# Nanobody changes against a HEPN domain protein

An arginine on a helix, lying beside an isoleucine and a leucine, puts a positive charge next to greasy surface at this site. The target is a HEPN domain-containing protein from Candidatus Falkowbacteria, and the binder is a 112-residue nanobody. All structures and binding effects here are computed, and however plausible, none has been measured.

Target sequence: MKTTKQQEINFLQIRSFLESVERRLKKAEQILKVDEQSGFQAAYEAMIRASLGFMLSFGRRPRSTVGHHKIIIEFVGQKFGNKYVSLIGSFDEMRKKRNKAIYEPFGTIGEKEAADAIKTAKEFIGIVYNHIRDKDRQPTLKI

Starting nanobody: EVQLVESGGGLVQAGGSLRLSCVASGIDVDELLLAWYRQPPGNERDWVATIFLDYIDYADSVKGRFTVSRDNAKNTLYLQMNSLEPEDTATYYCWDELTEIWGQGTLVTVSS

Backbone model:
Amino acid sequence: MKTTKQQEINFLQIRSFLESVERRLKKAEQILKVDEQSGFQAAYEAMIRASLGFMLSFGRRPRSTVGHHKIIIEFVGQKFGNKYVSLIGSFDEMRKKRNKAIYEPFGTIGEKEAADAIKTAKEFIGIVYNHIRDKDRQPTLKI
Amino acid sequence: EVQLVESGGGLVQAGGSLRLSCVASGIDVDELLLAWYRQPPGNERDWVATIFLDYIDYADSVKGRFTVSRDNAKNTLYLQMNSLEPEDTATYYCWDELTEIWGQGTLVTVSS
């Protein structure tokens, strides 16, 4: 890339950031017990945070623009590849549901949707964590 | 709940400097993907700078003149603006990408 500056990648910092993401996911499970919509939103936010760490592991950062979450999810989908099309699809559906829930006085997120969101987040964040771990360890391993 | 409050705007002569603050509450500032945006009168909001962990990006129009920094003890994001030009006149907003919450903005006016 002729105009993109190479960024030094601090894997220790990225791993520490991902540990905070895992703590947030555990909190989302607790929040779910009292409020499905809040638990769903917390799970979704944990996934977006994991996605930022993932982007950093490639030396990339999103520019802040309207629609940032969609751009982030598209980046992750490209890197995850066809094996994970269903998982990335679920992530994007969560984005759409989260956006709808922000603007409505009543939640549209039920107990099953919130539980499925936690399950999806655990799978997604686990894949990101393994990618960061493998990329940090050299020699390069396939994701 | 995350809240962002900007301050430090005002009137300044061209060539001058201002330091804007964005105080975060409800979350630690070092865990946020934070950005400064600005909205010139009658125009759309333009991206200025982004900070995430130790990674900072600037719009080309402000590189070398603006500096972003963070004070974790005060839970505050700063924008140091030097060599200000009339074209920098705008309402400046702090924005968290994760929660998609905007601050209310602080007006910067740069006079010739």
């Amino acid at each position: 890339m002729k105009t993109t500056k190479q960024q030094e990648i601090n894997f220790l910092q990225i791993r520490s950031f991902l540990e905070s993401v895992e703590r947030r996911l555990k909190k989302a499970e607790q929040i779910l017990k009292v409020d499905e919509q809040s638990g769903f939103q917390a799970a979704y936010e944990a996934m977006i945070r994991a996605s930022l760490g993932f982007m950093l592991s490639f030396g990339r950062r999103p520019r802040s623009t309207v629609g940032h979450h969609k751009i982030i999810i598209e980046f992750v989908g490209q890197k995850f590849g066809n094996k994970y099309v269903s998982l990335i699809g679920s992530f994007d559906e969560m984005r759409k549901k989260r956006n709808k829930a922000i603007y409505e006085p009543f939640g549209t997120i039920g107990e099953k949707e919130a539980a499925d969101a936690i399950k999806t987040a655990k799978e997604f964040i686990g894949i990101v964590y393994n990618h960061i771990r493998d990329k940090d360890r050299q020699p390069t391993l396939k994701i | 709940e995350v809240q962002l409050v900007e301050s430090g705007g005002g009137l300044v002569q061209a060539g001058g400097s201002l330091r804007l603050s964005c105080v975060a509450s409800g979350i630690d500032v070092d865990e946020l993907l934070l950005a400064w945006y600005r909205q010139p009168p009658g125009n759309e909001r333009d991206w200025v700078a982004t900070i995430f962990l130790d990674y900072i990006d600037y719009a080309d129009s402000v590189k070398g003149r603006f500096t972003v920094s963070r004070d974790n003890a005060k839970n505050t994001l700063y924008l140091q603006m030097n060599s200000l030009e009339p074209e920098d006149t705008a309402t400046y907003y702090c924005w968290d990408e994760l929660t998609e919450i905007w601050g209310q903005g602080t007006l910067v006016t740069v006079s010739s």

Numbering runs sequentially along each chain, without an antibody scheme. Every change is made in the binder, on the best design so far.

## T to R at position 99

T99, in CDR3, makes a backbone hydrogen bond to target R98. With R in its place, the binder is predicted to hold the target less firmly, so T stays. No reliable pose emerges. A long, positive side chain may be unwelcome near the target's arginines.

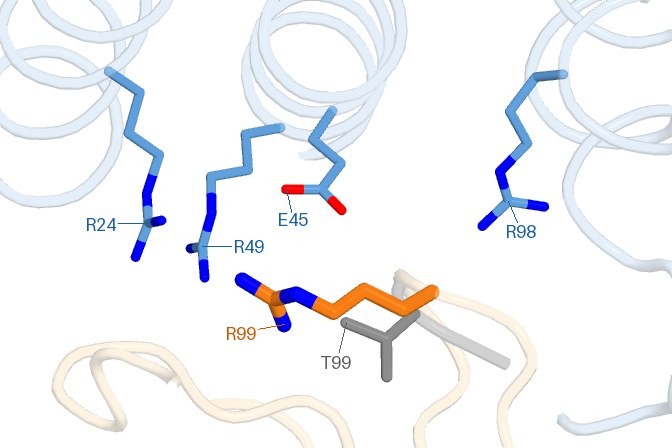
T to R at position 99 with target R24, E45, R49 and R98, showing the old side chain in gray, the new one in orange and the target's residues in blue. In every panel, a dashed line is a polar contact in that particular model; some don't hold up in repeat predictions, and the text doesn't count them.

## Y to G at position 55

Y55, in CDR2, hydrogen-bonds to the backbone of target E8 and rests against target L56 and R61. The predicted outcome of G here is a gain in binding, and the change is kept. G55 only grazes target Q7 and R61, but binder F52 gains a backbone hydrogen bond to Q7. Glycine's small size and backbone freedom may let the loop settle better.

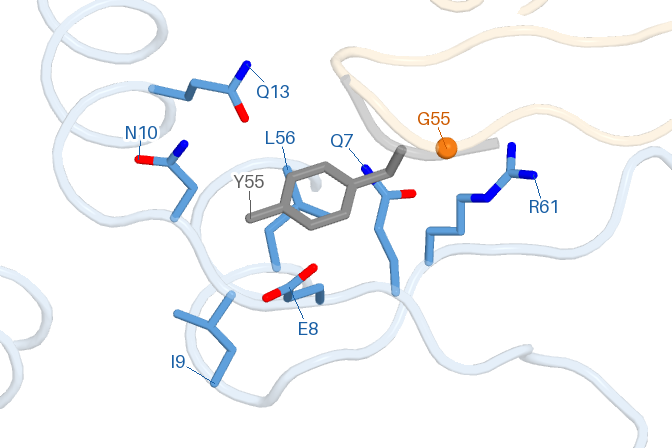
Y to G at position 55, with target Q7, E8, Q13, L56 and R61.

## G to V at position 55

G55 has only that light contact with target Q7 and R61. The V variant is predicted to engage the target less strongly than the best design so far, and G stays. V55 leans on Q7 and binder E100 gains contact with target H69, but binder F52 loses its bond to Q7 and binder D96 its salt bridge to target R49. As with tyrosine, a side chain here seems to hinder the loop.

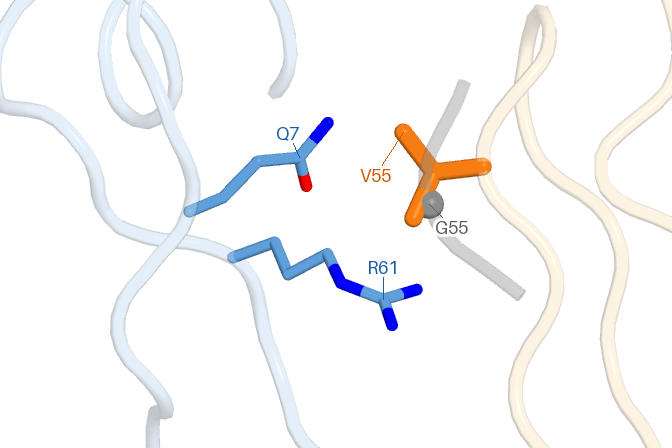
G to V at position 55, with target Q7 and R61.

## D to Y at position 96

D96, in CDR3, forms a salt bridge with target R49. Swap in Y and the binder ends up much weaker in the prediction, so D remains. The complex cannot be modelled with confidence. Replacing a small acid with a bulky ring probably costs both the charge pairing and the fit.

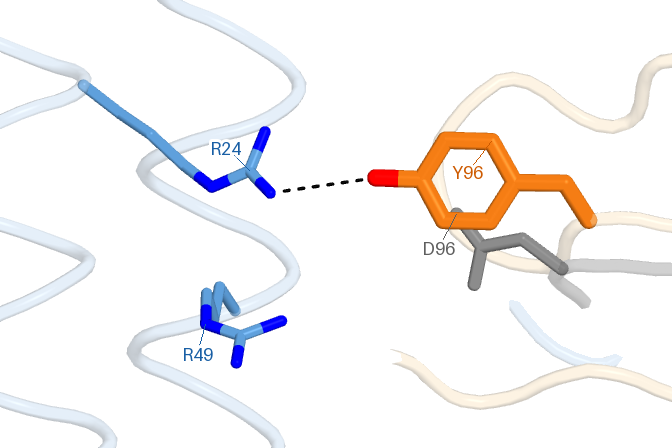
D to Y at position 96, with target R24 and R49.

## L to I at position 98

Binder L98, in CDR3, sits against target I48, R49 and L52, with a backbone hydrogen bond to target H69. Relative to the best design so far, I is predicted to favor complex formation, and it is carried forward.

Binder I98 touches the same residues, while the salt bridges from binder D57 to target R61 and binder D96 to target R49 disappear. The contacts do not explain the gain, though isoleucine's branching may suit this patch.

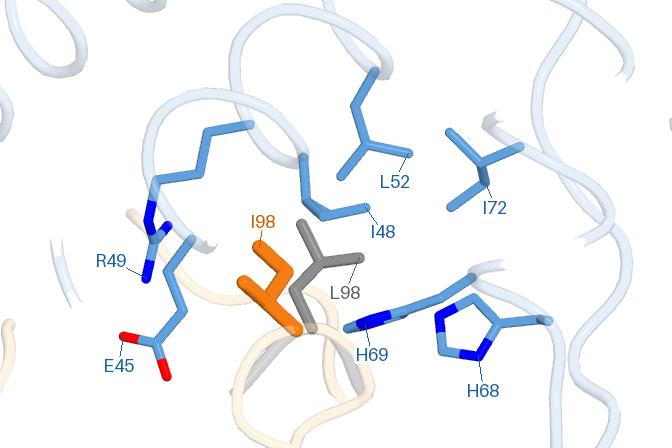
L to I at position 98, with target I48, R49, L52 and H69.

## L to V at position 53 and I to V at position 56

In CDR2, L53 lies against target Q13, and I56 just brushes target R61. The double variant is modelled as the weaker binder and is dropped. V53 touches target Q13 and F17, V56 has no lasting contact, and binder F52 loses its packing against target F17, L52 and L56. The shorter side chains may unseat that ring, but their effects cannot be separated.

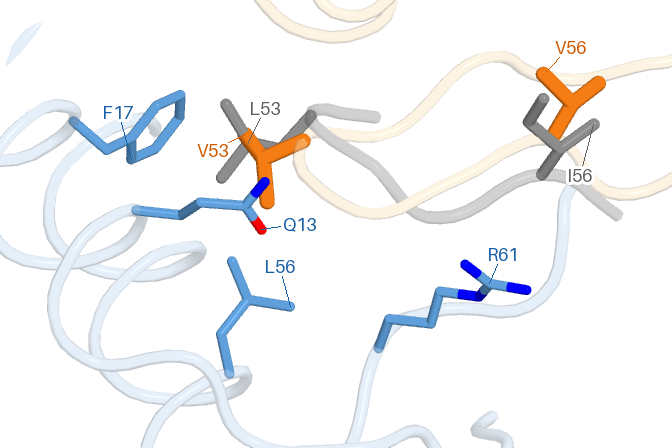
L to V at position 53 and I to V at position 56, with target Q13, F17, L56 and R61.

## D to G at position 57

D57, in CDR2, now lies against target K5 and forms a salt bridge with it. With G, the binder is expected to grip the target less firmly, so D stays. G57 only skims target R61. Binder L53 picks up contact with target L56, which apparently cannot make up for the missing charge.

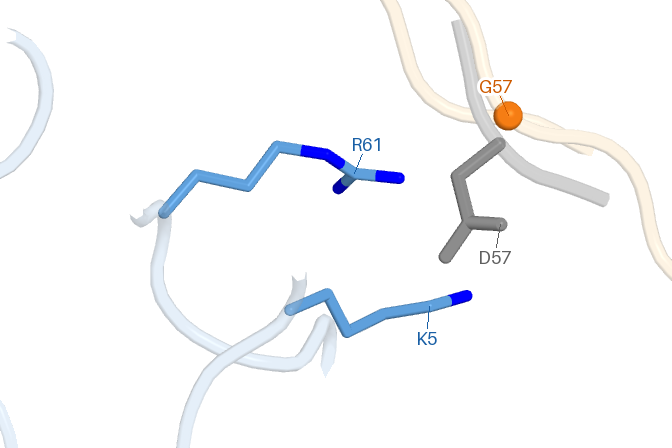
D to G at position 57, with target K5 and R61.

## I to T at position 98 and T to N at position 99

Binder I98 covers target I48, R49 and L52, while T99 touches target E45. Their backbones bond to target H69 and R98, respectively. The computed outcome is a loss of binding, and neither change is kept.

Both backbone bonds survive, but T98 packs only against R49 and N99 no longer packs against E45. Polar contacts also shift elsewhere, with binder E31 trading target R23 for S20. Reduced hydrophobic contact is a plausible cause, though this step isolates neither change.

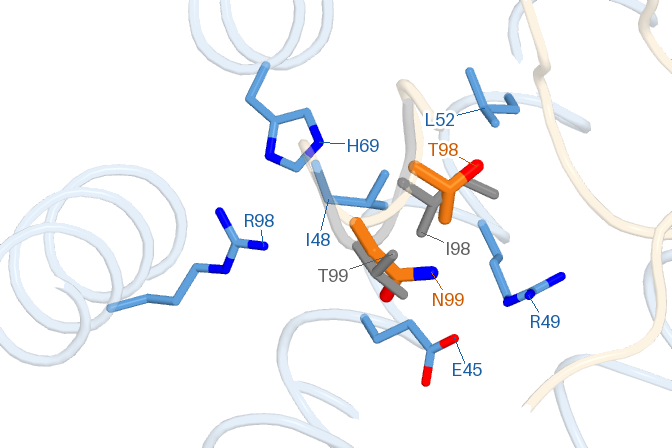
I to T at position 98 and T to N at position 99, with target E45, I48, R49, L52, H69 and R98.

## D to E at position 54

D54, in CDR2, hydrogen-bonds to target Q13. The E variant is predicted to engage the target about as strongly as the best design so far, which keeps its D. E54 makes only slight contact with Q13, suggesting that this hydrogen bond contributes little.

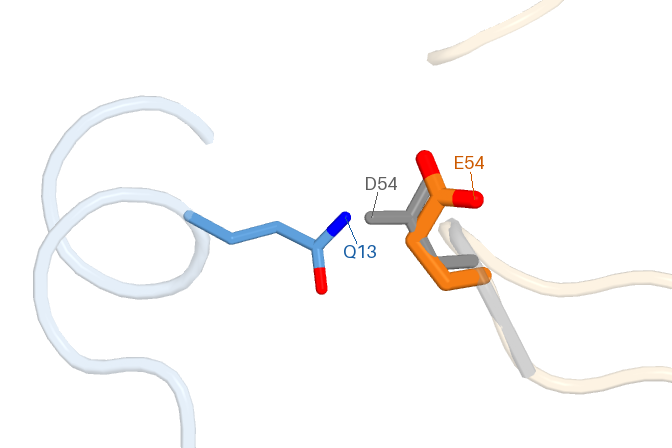
D to E at position 54, with target Q13.

## E to P at position 31 and D to N at position 57

E31, in CDR1, touches target S20, pairs with target R23 and makes a backbone hydrogen bond to target R49. D57 pairs with target K5. Swap in P and N and the binder ends up far weaker in the model, so both acids stay.

There is no dependable pose to inspect. Two negative charges leave a basic site, and proline also restricts the backbone. Either change could be responsible.

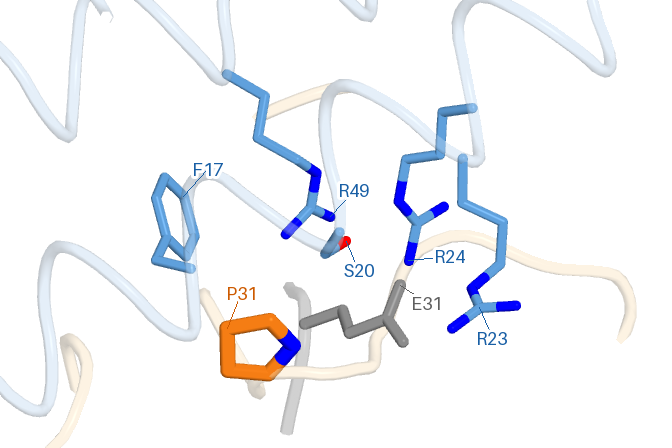
E to P at position 31, with target S20, R23, R24 and R49.

## I to N at position 98

Binder I98 rests on target I48, R49 and L52 and bonds through its backbone to target H69. N is predicted to strongly disfavor complex formation, and I is retained. The model finds no convincing pose. Asparagine is close to isoleucine in size, so its polarity is the likely problem on this greasy patch.

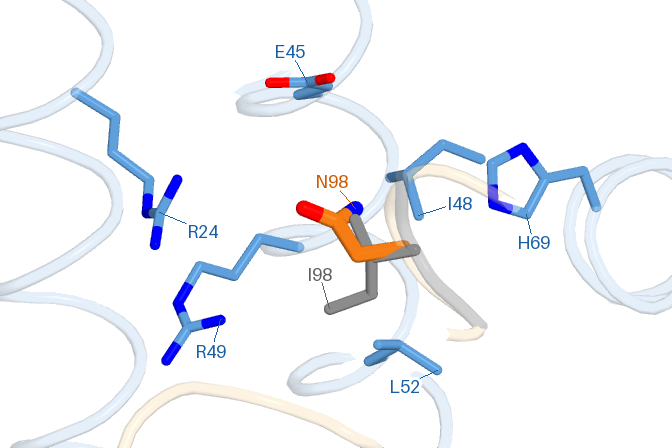
I to N at position 98, with target I48, R49, L52 and H69.

## L to F at position 33 and E to L at position 97

L33, beside the CDR1 loop's acidic E31, only grazes target L52, P62 and H68. E97, in CDR3, hydrogen-bonds to target S64 and H68 and, through its backbone, to H68 and H69. The double variant is predicted to be by far the stronger binder, and it becomes the best design so far.

F33 packs against L52 and P62, while L97 packs against P62 and H68 and keeps the backbone bond to H69. Hydrophobic cover around the proline seems to outweigh the lost hydrogen bonds, although the credit cannot be divided between the changes.

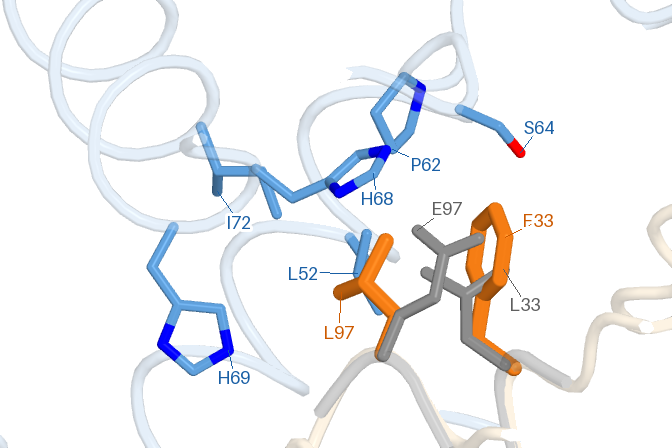
L to F at position 33 and E to L at position 97, with target L52, P62, S64, H68 and H69.

## L to I at position 97

L97 contacts target P62 and H68, with its backbone bonded to target H69. With I, the binder is predicted to hold the target less firmly, so L stays. I97 keeps both histidine contacts but misses P62, and binder L53 comes away from target F17. Leucine branches farther from the backbone, which may help it reach the proline.

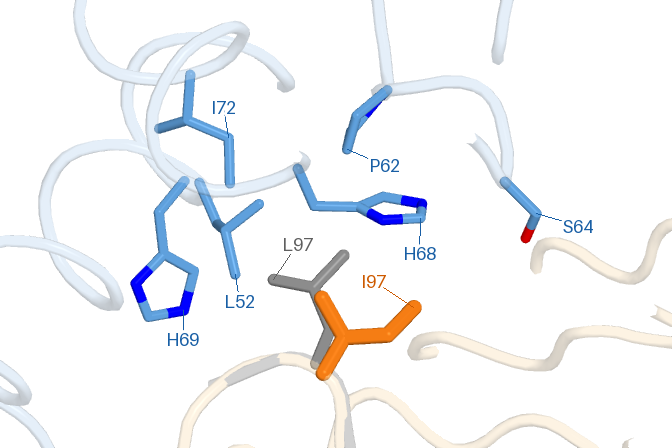
L to I at position 97, with target P62, H68 and H69.

## I to W at position 98

Binder I98 still occupies the patch formed by target I48, R49 and L52. The expected outcome of W is a large loss of binding, and the change is discarded. No trustworthy pose results. Tryptophan is hydrophobic but probably too large for a space that takes leucine or isoleucine.

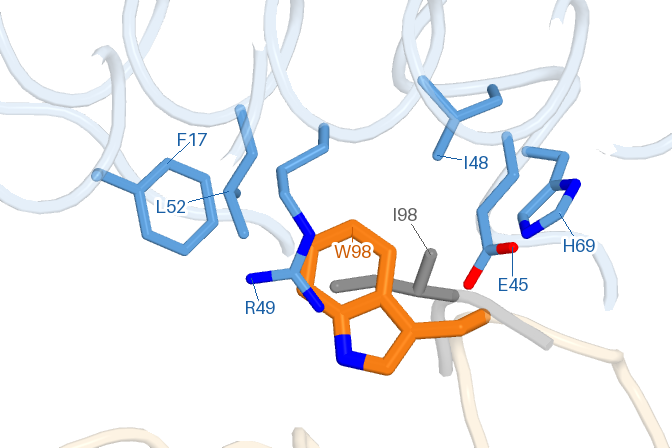
I to W at position 98, with target I48, R49, L52 and H69.

## L to R at position 32 and I to T at position 56

L32, in CDR1, lightly touches target R49, as I56 in CDR2 does target R61. The variant with R and T is predicted to engage the target far less strongly, and both changes are dropped.

R32 brings its positive charge close to target R24 and R49, while T56 still only brushes R61. A few contacts form elsewhere, but binder I27 leaves target R24, binder F52 leaves target F17, and binder G55 loses a backbone bond to R61. Repulsion is the likeliest explanation, though T56 may contribute.

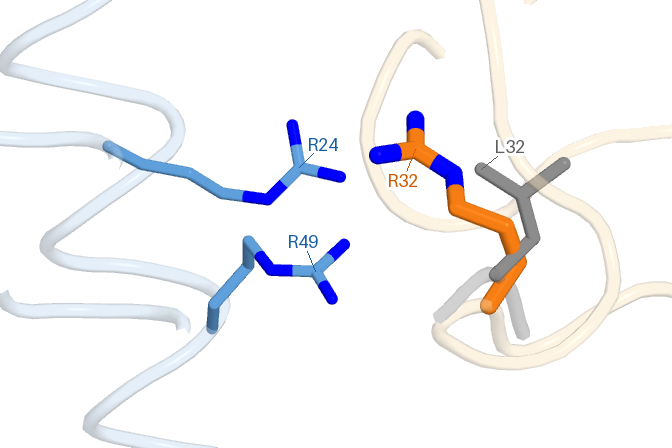
L to R at position 32, with target R24 and R49.

## The resulting design

The best design overall carries L to F at position 33, Y to G at position 55, E to L at position 97 and L to I at position 98. It is predicted to bind far better than the starting nanobody, with a confidently modelled interface.

Final nanobody: EVQLVESGGGLVQAGGSLRLSCVASGIDVDELFLAWYRQPPGNERDWVATIFLDGIDYADSVKGRFTVSRDNAKNTLYLQMNSLEPEDTATYYCWDLITEIWGQGTLVTVSS

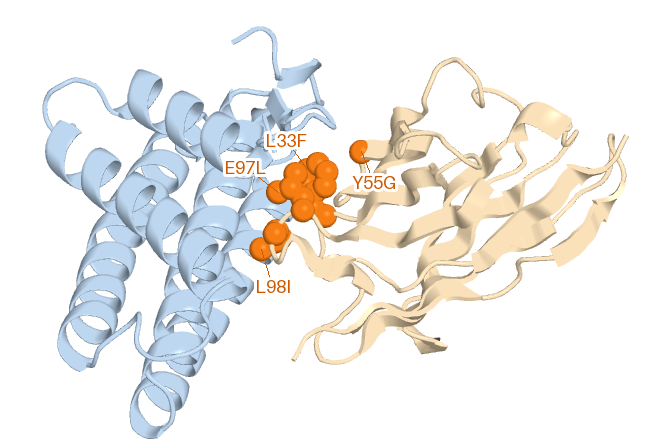
The whole final complex, with the target in pale blue, the binder in pale orange and the side chains that differ from the start as orange spheres.

## What this target wants

The predictions favor a closely fitted hydrophobic core. Binder position 98 needs a medium aliphatic side chain, preferably I, against target I48, R49 and L52. Binder F33 and L97 together cover target P62, and binder F52 lies against target F17, L52 and L56. The CDR3 backbone bonds to target H69 and R98.

Around that core, the predictions favor acids facing the target's basic residues. Binder E31 pairs with target R23 and R24, binder D57 with target K5, and binder E100 with target R98. D is preferred to Y at binder position 96, although its salt bridge does not persist. Position 55 does best as G, while position 54 accepts D or E.

The models argue against polar or oversized side chains at binder position 98, isoleucine at 97, removing the acid at 57, and adding positive charge near the target's arginines, as at 99 and probably 32.